# Exploring a minibinder for a DUF7736 domain-containing protein

Our target was a DUF7736 domain-containing protein: MSRRKEFPLVAVLAVTNGLPEGAICTVVQVQDLLSHMTGNRIFLHQIPRAKDVCGKFLRDQHTWLDNTCPSSEQLADVAKLRRWANAVQKVRGETVKVSVLPGDAYTYMDPIIENAVNIKAAEQAAKEKATAG

We started from this minibinder: MRSRRDPARIDELLRRMAERRESVSVDDLFSRGSPRAAGLLALAFDEVLTDGGDLAEFVERFGVTDEDLDEMIEILA

The predicted pose of the binder on its target:
Amino acid sequence: MSRRKEFPLVAVLAVTNGLPEGAICTVVQVQDLLSHMTGNRIFLHQIPRAKDVCGKFLRDQHTWLDNTCPSSEQLADVAKLRRWANAVQKVRGETVKVSVLPGDAYTYMDPIIENAVNIKAAEQAAKEKATAG
Amino acid sequence: MRSRRDPARIDELLRRMAERRESVSVDDLFSRGSPRAAGLLALAFDEVLTDGGDLAEFVERFGVTDEDLDEMIEILA
Repeated sequence: MSRRKEFPLVAVLAVTNGLPEGAICTVVQVQDLLSHMTGNRIFLHQIPRAKDVCGKFLRDQHTWLDNTCPSSEQLADVAKLRRWANAVQKVRGETVKVSVLPGDAYTYMDPIIENAVNIKAAEQAAKEKATAG
Repeated sequence: MRSRRDPARIDELLRRMAERRESVSVDDLFSRGSPRAAGLLALAFDEVLTDGGDLAEFVERFGVTDEDLDEMIEILA
């Protein structure tokens, strides 16, 4: 229980729904949430991998998140997406208590090393796309 | 001694980074530029804006070329 902290609901929704950073909350709010859950400072380029892991555990901690998803119309229109997020806040409150992950759920990687890995992965993906065509 | 050959580019990049600070998306960066430029830019957001580091020093430390700077600026167009 001592490792639970309150975070903005909009940051939690951004993570569980894979929303673009900045859509309903700031990127810093997402980074703060992910850093708490992983026990590590999460750099911008580390967000995608941390988001995937943390999203699963957020749904485990708060099962109502499984069915709290915007529609296709809401995803296509930022104003509608923000109204959706505000409506969820009215039902669930503006903050959510979030626990840290189990100790083996997230694999730490040095941010400079992960940046190099991400660059190489993107280069490889571009090369494979070019040769597949 | 290697001087500030590109203070205008550095100032421009810093201004554009500050404009996007609250909403930057790593996936968007990688979709808009080369992997090298996108990766450097993502790391710069944290090292410079969040940690208060100096962008000119970042450029020196990571060997950011004038071409890299132009690409990073264009990603944030």

Every structure and binding effect here was computed by a model rather than measured.

## 1. Binder Val26

With valine 26 changed to threonine, predicted binding was roughly maintained, so the starting design remained our reference. In helix 2, valine had rested against target Leu44, His45 and Pro48. The similarly shaped threonine kept Pro48 and hydrogen-bonded to the Leu44 backbone, perhaps offsetting the lost packing.

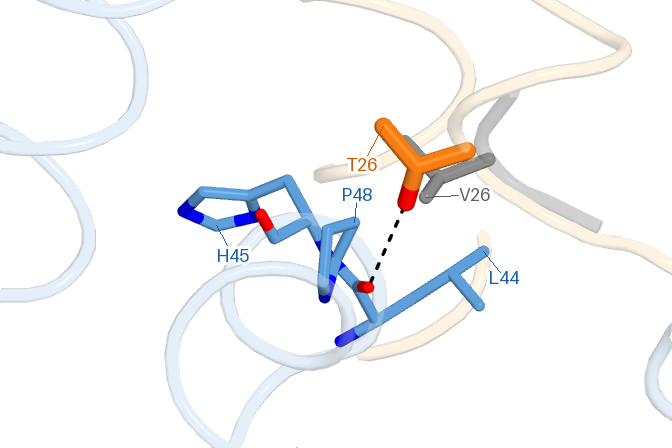
Valine 26 (gray) to threonine (orange), with target Leu44, His45 and Pro48 in blue. Dashes in these pictures mark polar contacts in a single prediction; a bond that most other predictions lack is treated as absent in the text.

## 2. Binder Ala42

The binder with alanine 42 changed to glutamine was a far weaker predicted hit than the reference. This helix 3 alanine had only grazed target Leu44 and His45, yet the mutant could not be placed reliably. A long polar side chain may not have fitted.

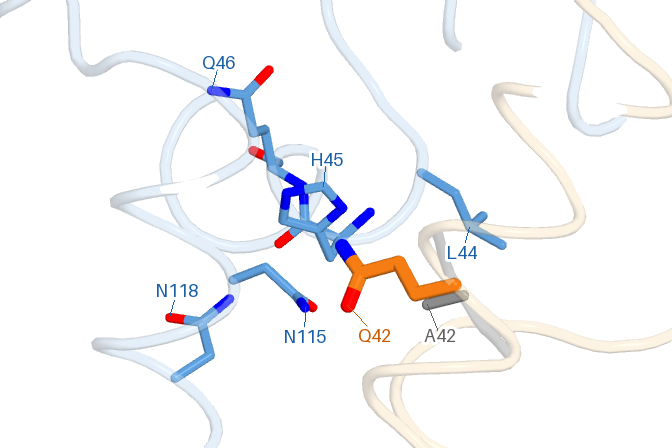
Alanine 42 to glutamine, overlaid on the reference pose, near target Leu44, His45 and Asn115.

## 3. Binder Pro35

Given proline 35 to leucine, the mutant was expected to fall far short of the reference in binding. Proline, in helix 3, had nestled against target Ile119, Ala122 and Glu123; leucine left the binding arrangement uncertain. The compact, rigid ring probably mattered.

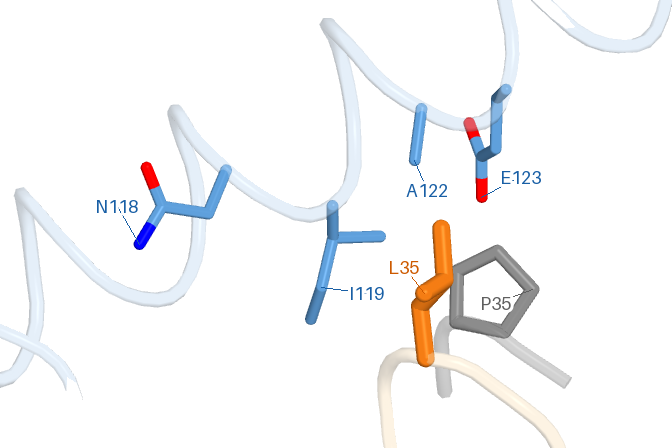
Proline 35 to leucine, beside target Ile119, Ala122 and Glu123.

## 4. Binder Asp46

Next came aspartate 46 to tyrosine, whose modelled binding was far weaker than the reference's. From helix 3, aspartate had hydrogen-bonded to target Gln31 and the Leu44 backbone while touching Phe43 and Leu44. Tyrosine gave no dependable complex, plausibly because its ring could not reproduce those bonds.

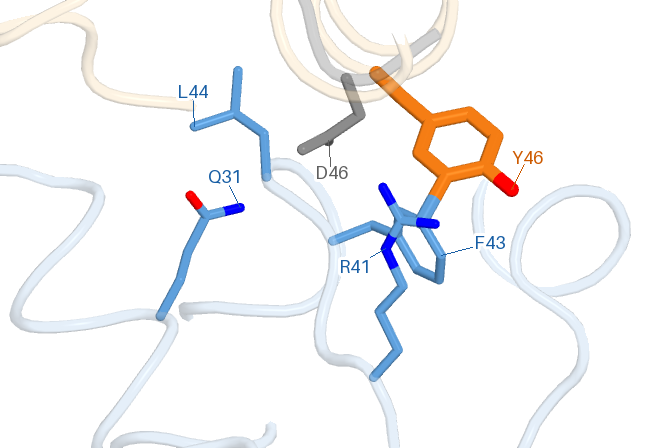
Aspartate 46 to tyrosine, with target Gln31, Arg41, Phe43 and Leu44.

## 5. Binder Asp46

For aspartate 46 to glycine, predicted affinity decreased sharply. With no side chain to reach target Gln31 or Leu44, the binder found no convincing placement. So bulk alone could not explain this position; aspartate apparently supplied something of its own.

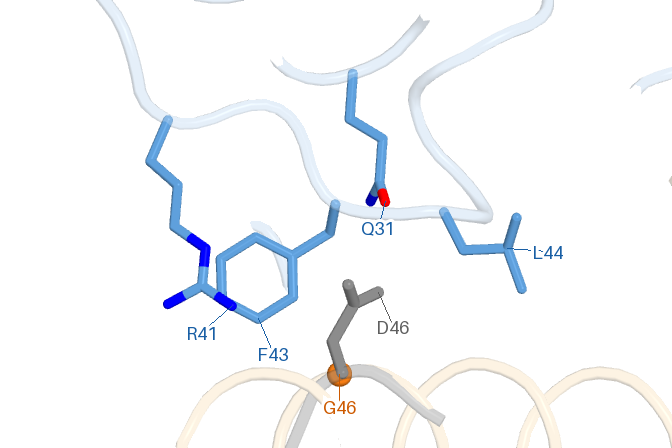
Aspartate 46 to glycine, overlaid on the reference pose, near target Gln31 and Leu44.

## 6. Binder Asp46

With aspartate 46 changed to asparagine, computed binding was greatly reduced. Asparagine kept the packing and the bond to target Leu44, but lost the bond to Gln31. Nearby, binder Leu43 traded target Phe43 for His45 and Asn115. Since even this close, neutral mimic fell short, the charged carboxylate probably mattered.

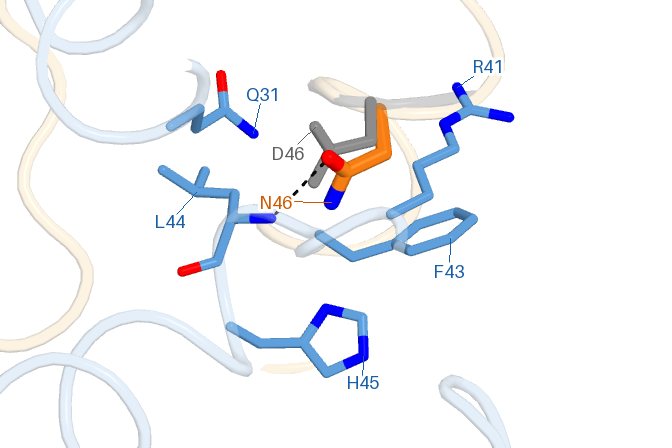
Aspartate 46 to asparagine, with target Gln31, Phe43, Leu44 and His45.

## 7. Binder Ser23

The binder with serine 23 changed to arginine was a far stronger predicted hit and became the reference. Either residue in this loop merely brushed target Glu21 and Gly22, so the contacts did not explain the gain. Longer-range attraction between arginine and the negative Glu21 was one possibility.

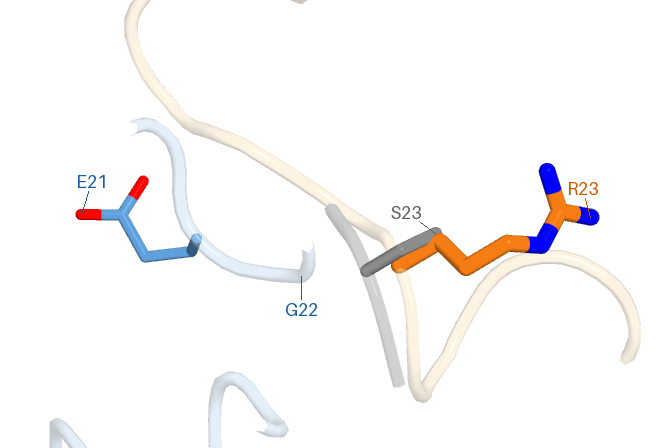
Serine 23 to arginine, near target Glu21 and Gly22.

## 8. Binder Ser25

Given serine 25 to arginine, the mutant was expected to bind less well than the new reference. This loop serine had hydrogen-bonded to target Glu21, whereas arginine leaned on Pro20, and binder Phe62 lost target Ile112. Added positive charge apparently could not replace a small, well-placed hydroxyl.

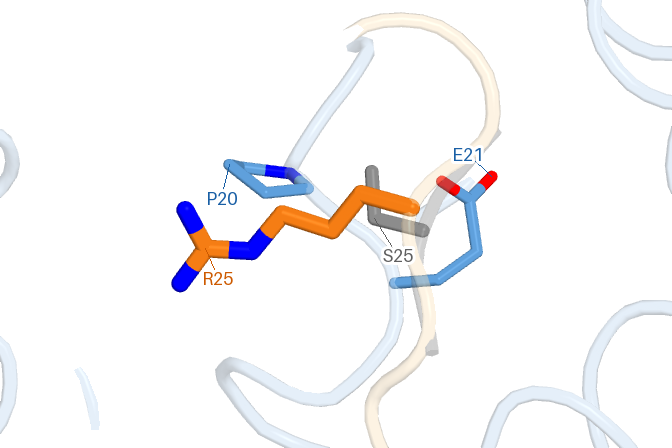
Serine 25 to arginine, beside target Pro20 and Glu21.

## 9. Binder Val24

That brought us to valine 24 to isoleucine, whose predicted binding was weaker than the reference's. The loop residue switched from target Leu44 to Val27, while target His45 lost binder Val26 and gained binder Leu43. One extra carbon may have nudged the surrounding fit.

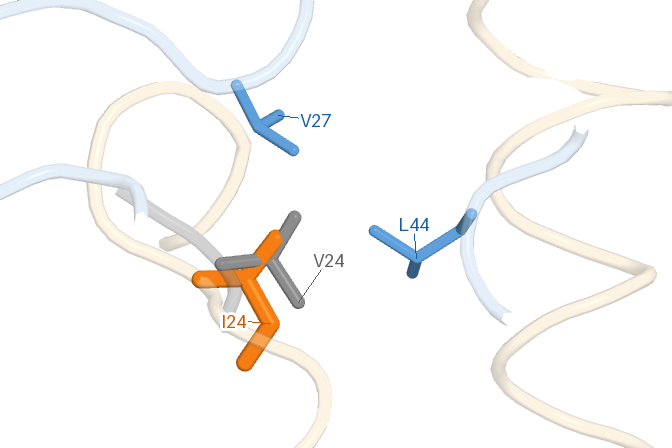
Valine 24 to isoleucine, with target Val27 and Leu44.

## 10. Binder Gly39

For glycine 39 to leucine, predicted affinity increased, and this mutant, still carrying Arg23, became the reference. Glycine, in helix 3, had scarcely reached target Asn115 and Ile119. Leucine packed against Asn118 and Ile119 and made a backbone hydrogen bond with Asn115, presumably filling unused space along that target helix.

Contacts shifted elsewhere too: binder Val26 gained target Glu21 and Ile47 but lost His45, while binder Val24 and Phe30 lost target Leu44 and Ala122, respectively.

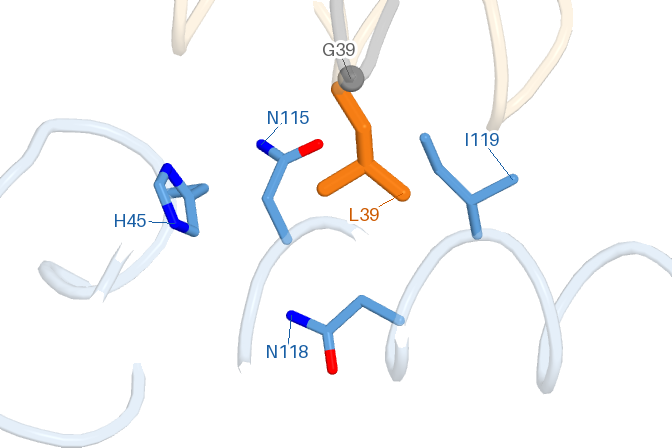
Glycine 39 to leucine, with target His45, Asn115, Asn118 and Ile119.

## 11. Binder Ser25

With serine 25 changed to tyrosine, modelled binding was severely reduced. In this reference, serine only skimmed target Pro20 and Glu21, but tyrosine left the complex poorly defined. Together with the arginine result here, that suggested little tolerance for bulk.

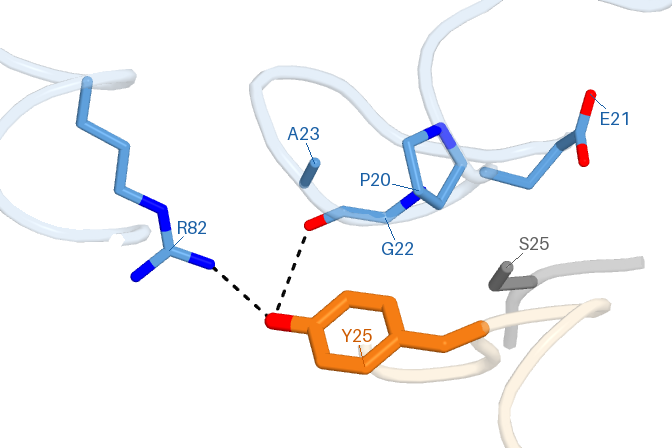
Serine 25 to tyrosine, near target Pro20, Glu21 and Arg82.

## 12. Binder Pro35

The binder with proline 35 changed to tyrosine was a much weaker predicted hit than the reference. Proline had sat against target Ala122; with tyrosine, no trustworthy arrangement emerged. As with leucine, either added size or lost backbone rigidity could have been responsible.

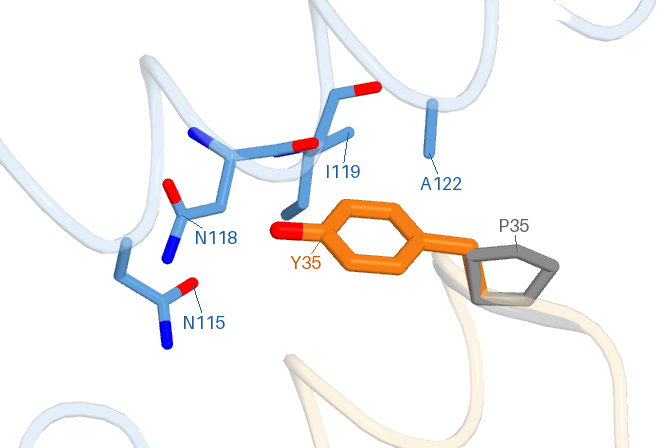
Proline 35 to tyrosine, overlaid on the reference pose, near target Asn118, Ile119 and Ala122.

## 13. Binder Arg4

Given arginine 4 to glycine, the mutant was expected to roughly equal the reference in binding, and was not kept. Neither residue in this loop touched the target consistently, which probably explained why such different chemistry mattered so little.

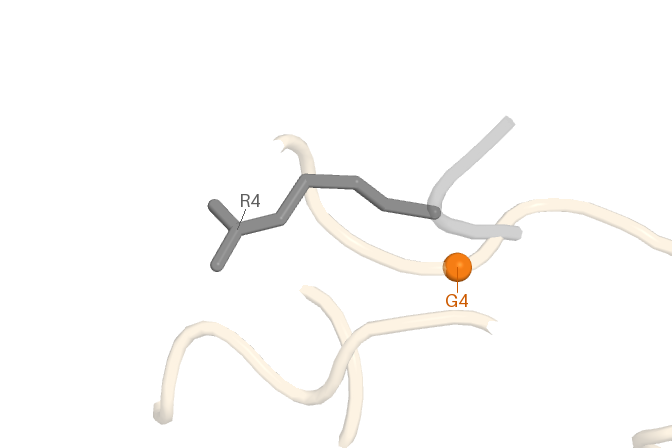
Arginine 4 to glycine, with no target residue close enough to draw.

## 14. Binder Leu39

Then came leucine 39 to serine, whose computed binding was far weaker than the reference's. Leucine had engaged target Asn115, Asn118 and Ile119, while the serine mutant could not be positioned with confidence. Lost packing probably contributed, and since glycine had been tolerated, a hydroxyl near the nonpolar Ile119 may have carried its own cost.

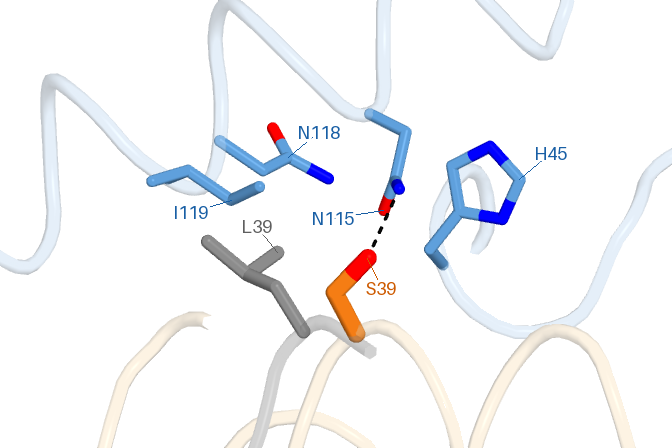
Leucine 39 to serine, beside target Asn115, Asn118 and Ile119.

## 15. Binder Ala42

For alanine 42 to leucine, predicted affinity dropped steeply. Alanine had lightly touched target Leu44 and His45; leucine made no lasting contact, and binder Val26 lost its packing against target Glu21 and Leu44. Polar and nonpolar replacements had now both fared poorly, pointing to size as the likely limit.

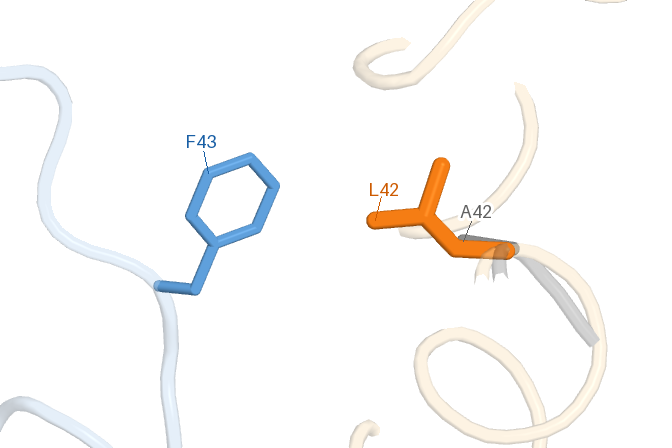
Alanine 42 to leucine, with the reference binder overlaid on the new pose, near target Phe43.

## 16. Binder Phe45

With phenylalanine 45 changed to leucine, predicted binding was essentially maintained, and the reference stood. Either side chain reached target Leu44 from helix 3, and in the mutant, binder Ala42 and Asp46 also packed there. A nonpolar side chain seemed sufficient, aromatic or not.

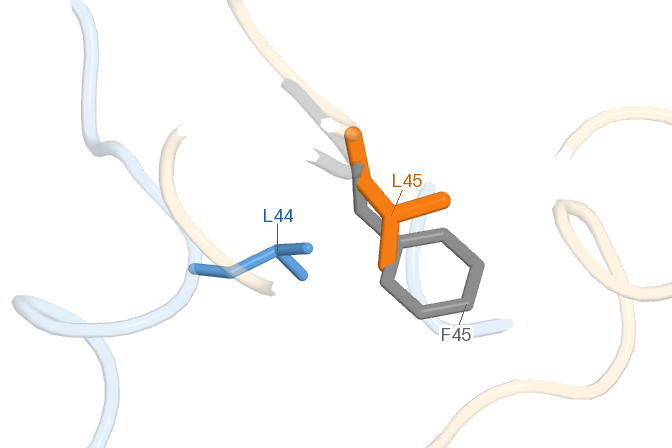
Phenylalanine 45 to leucine, beside target Leu44.

## 17. Binder Leu29

The binder with leucine 29 changed to isoleucine was predicted to be a comparable hit, leaving the reference unchanged. Leucine, in helix 2, had just grazed target Leu44, and isoleucine made no persistent contact. There was probably little to lose.

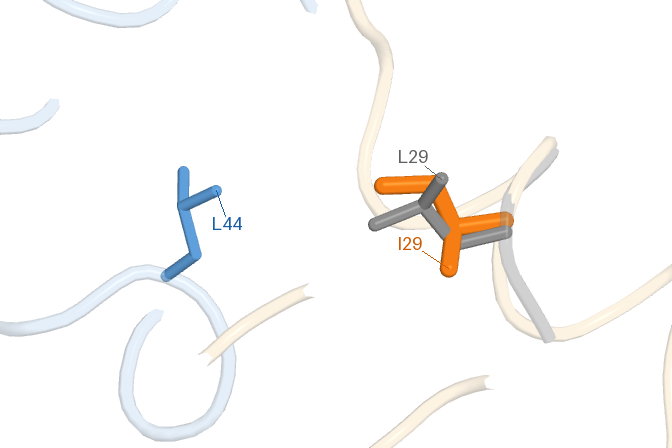
Leucine 29 to isoleucine, near target Leu44.

## 18. Binder Arg36

Given arginine 36 to phenylalanine, the mutant was expected to bind far more weakly than the reference. Arginine, in helix 3, had lain against target Ile119; phenylalanine left the binder's placement in doubt. A flexible, positive side chain may have better suited a site with target Glu123 nearby, although no salt bridge was seen.

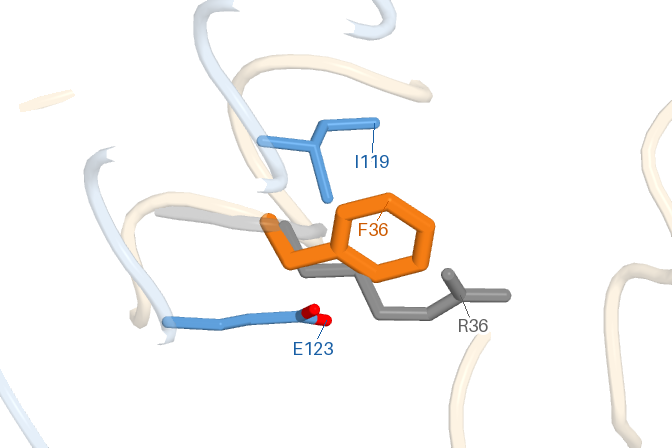
Arginine 36 to phenylalanine, overlaid on the reference pose, near target Ile119 and Glu123.

## What this target wanted

The best design carried serine 23 to arginine and glycine 39 to leucine. It was predicted to bind far better than the start, with a confidently modelled interface.

Its sequence was: MRSRRDPARIDELLRRMAERRERVSVDDLFSRGSPRAALLLALAFDEVLTDGGDLAEFVERFGVTDEDLDEMIEILA

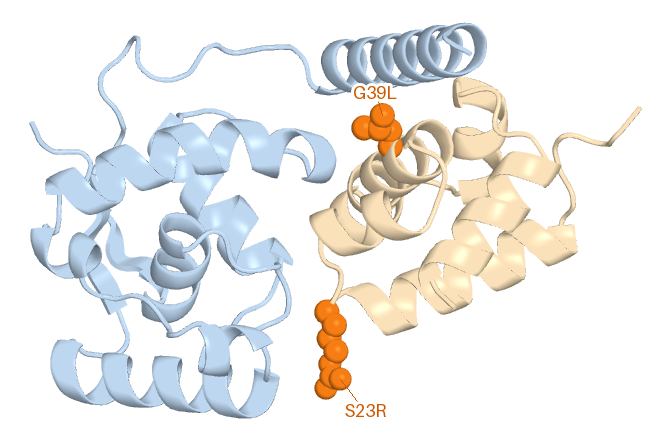
The final complex, with the target pale blue, the binder pale orange, and binder Arg23 and Leu39 as orange spheres.

So what did the predictions favor? Around target Phe43 and Leu44, they favored nonpolar packing beside a precise polar anchor: binder Asp46, bonded to target Gln31 and the Leu44 backbone. Binder Val26, Leu43 and Phe45 supplied packing, with threonine tolerated at 26 and leucine at 45. Binder Val24 met target Val27, and binder Asp51, never varied, formed a salt bridge with target Arg41.

Along the target helix spanning Ile112 to Ala122, they favored binder Pro35, Arg36 and a space-filling Leu39, accompanied by the untested Leu40 and Phe62. Near target Glu21, they preferred arginine at binder position 23 and a small serine at 25.

The changes to avoid, by these predictions, were replacing binder Asp46 or Pro35, enlarging Val24, Ser25 or Ala42, and putting serine at 39 or phenylalanine at 36.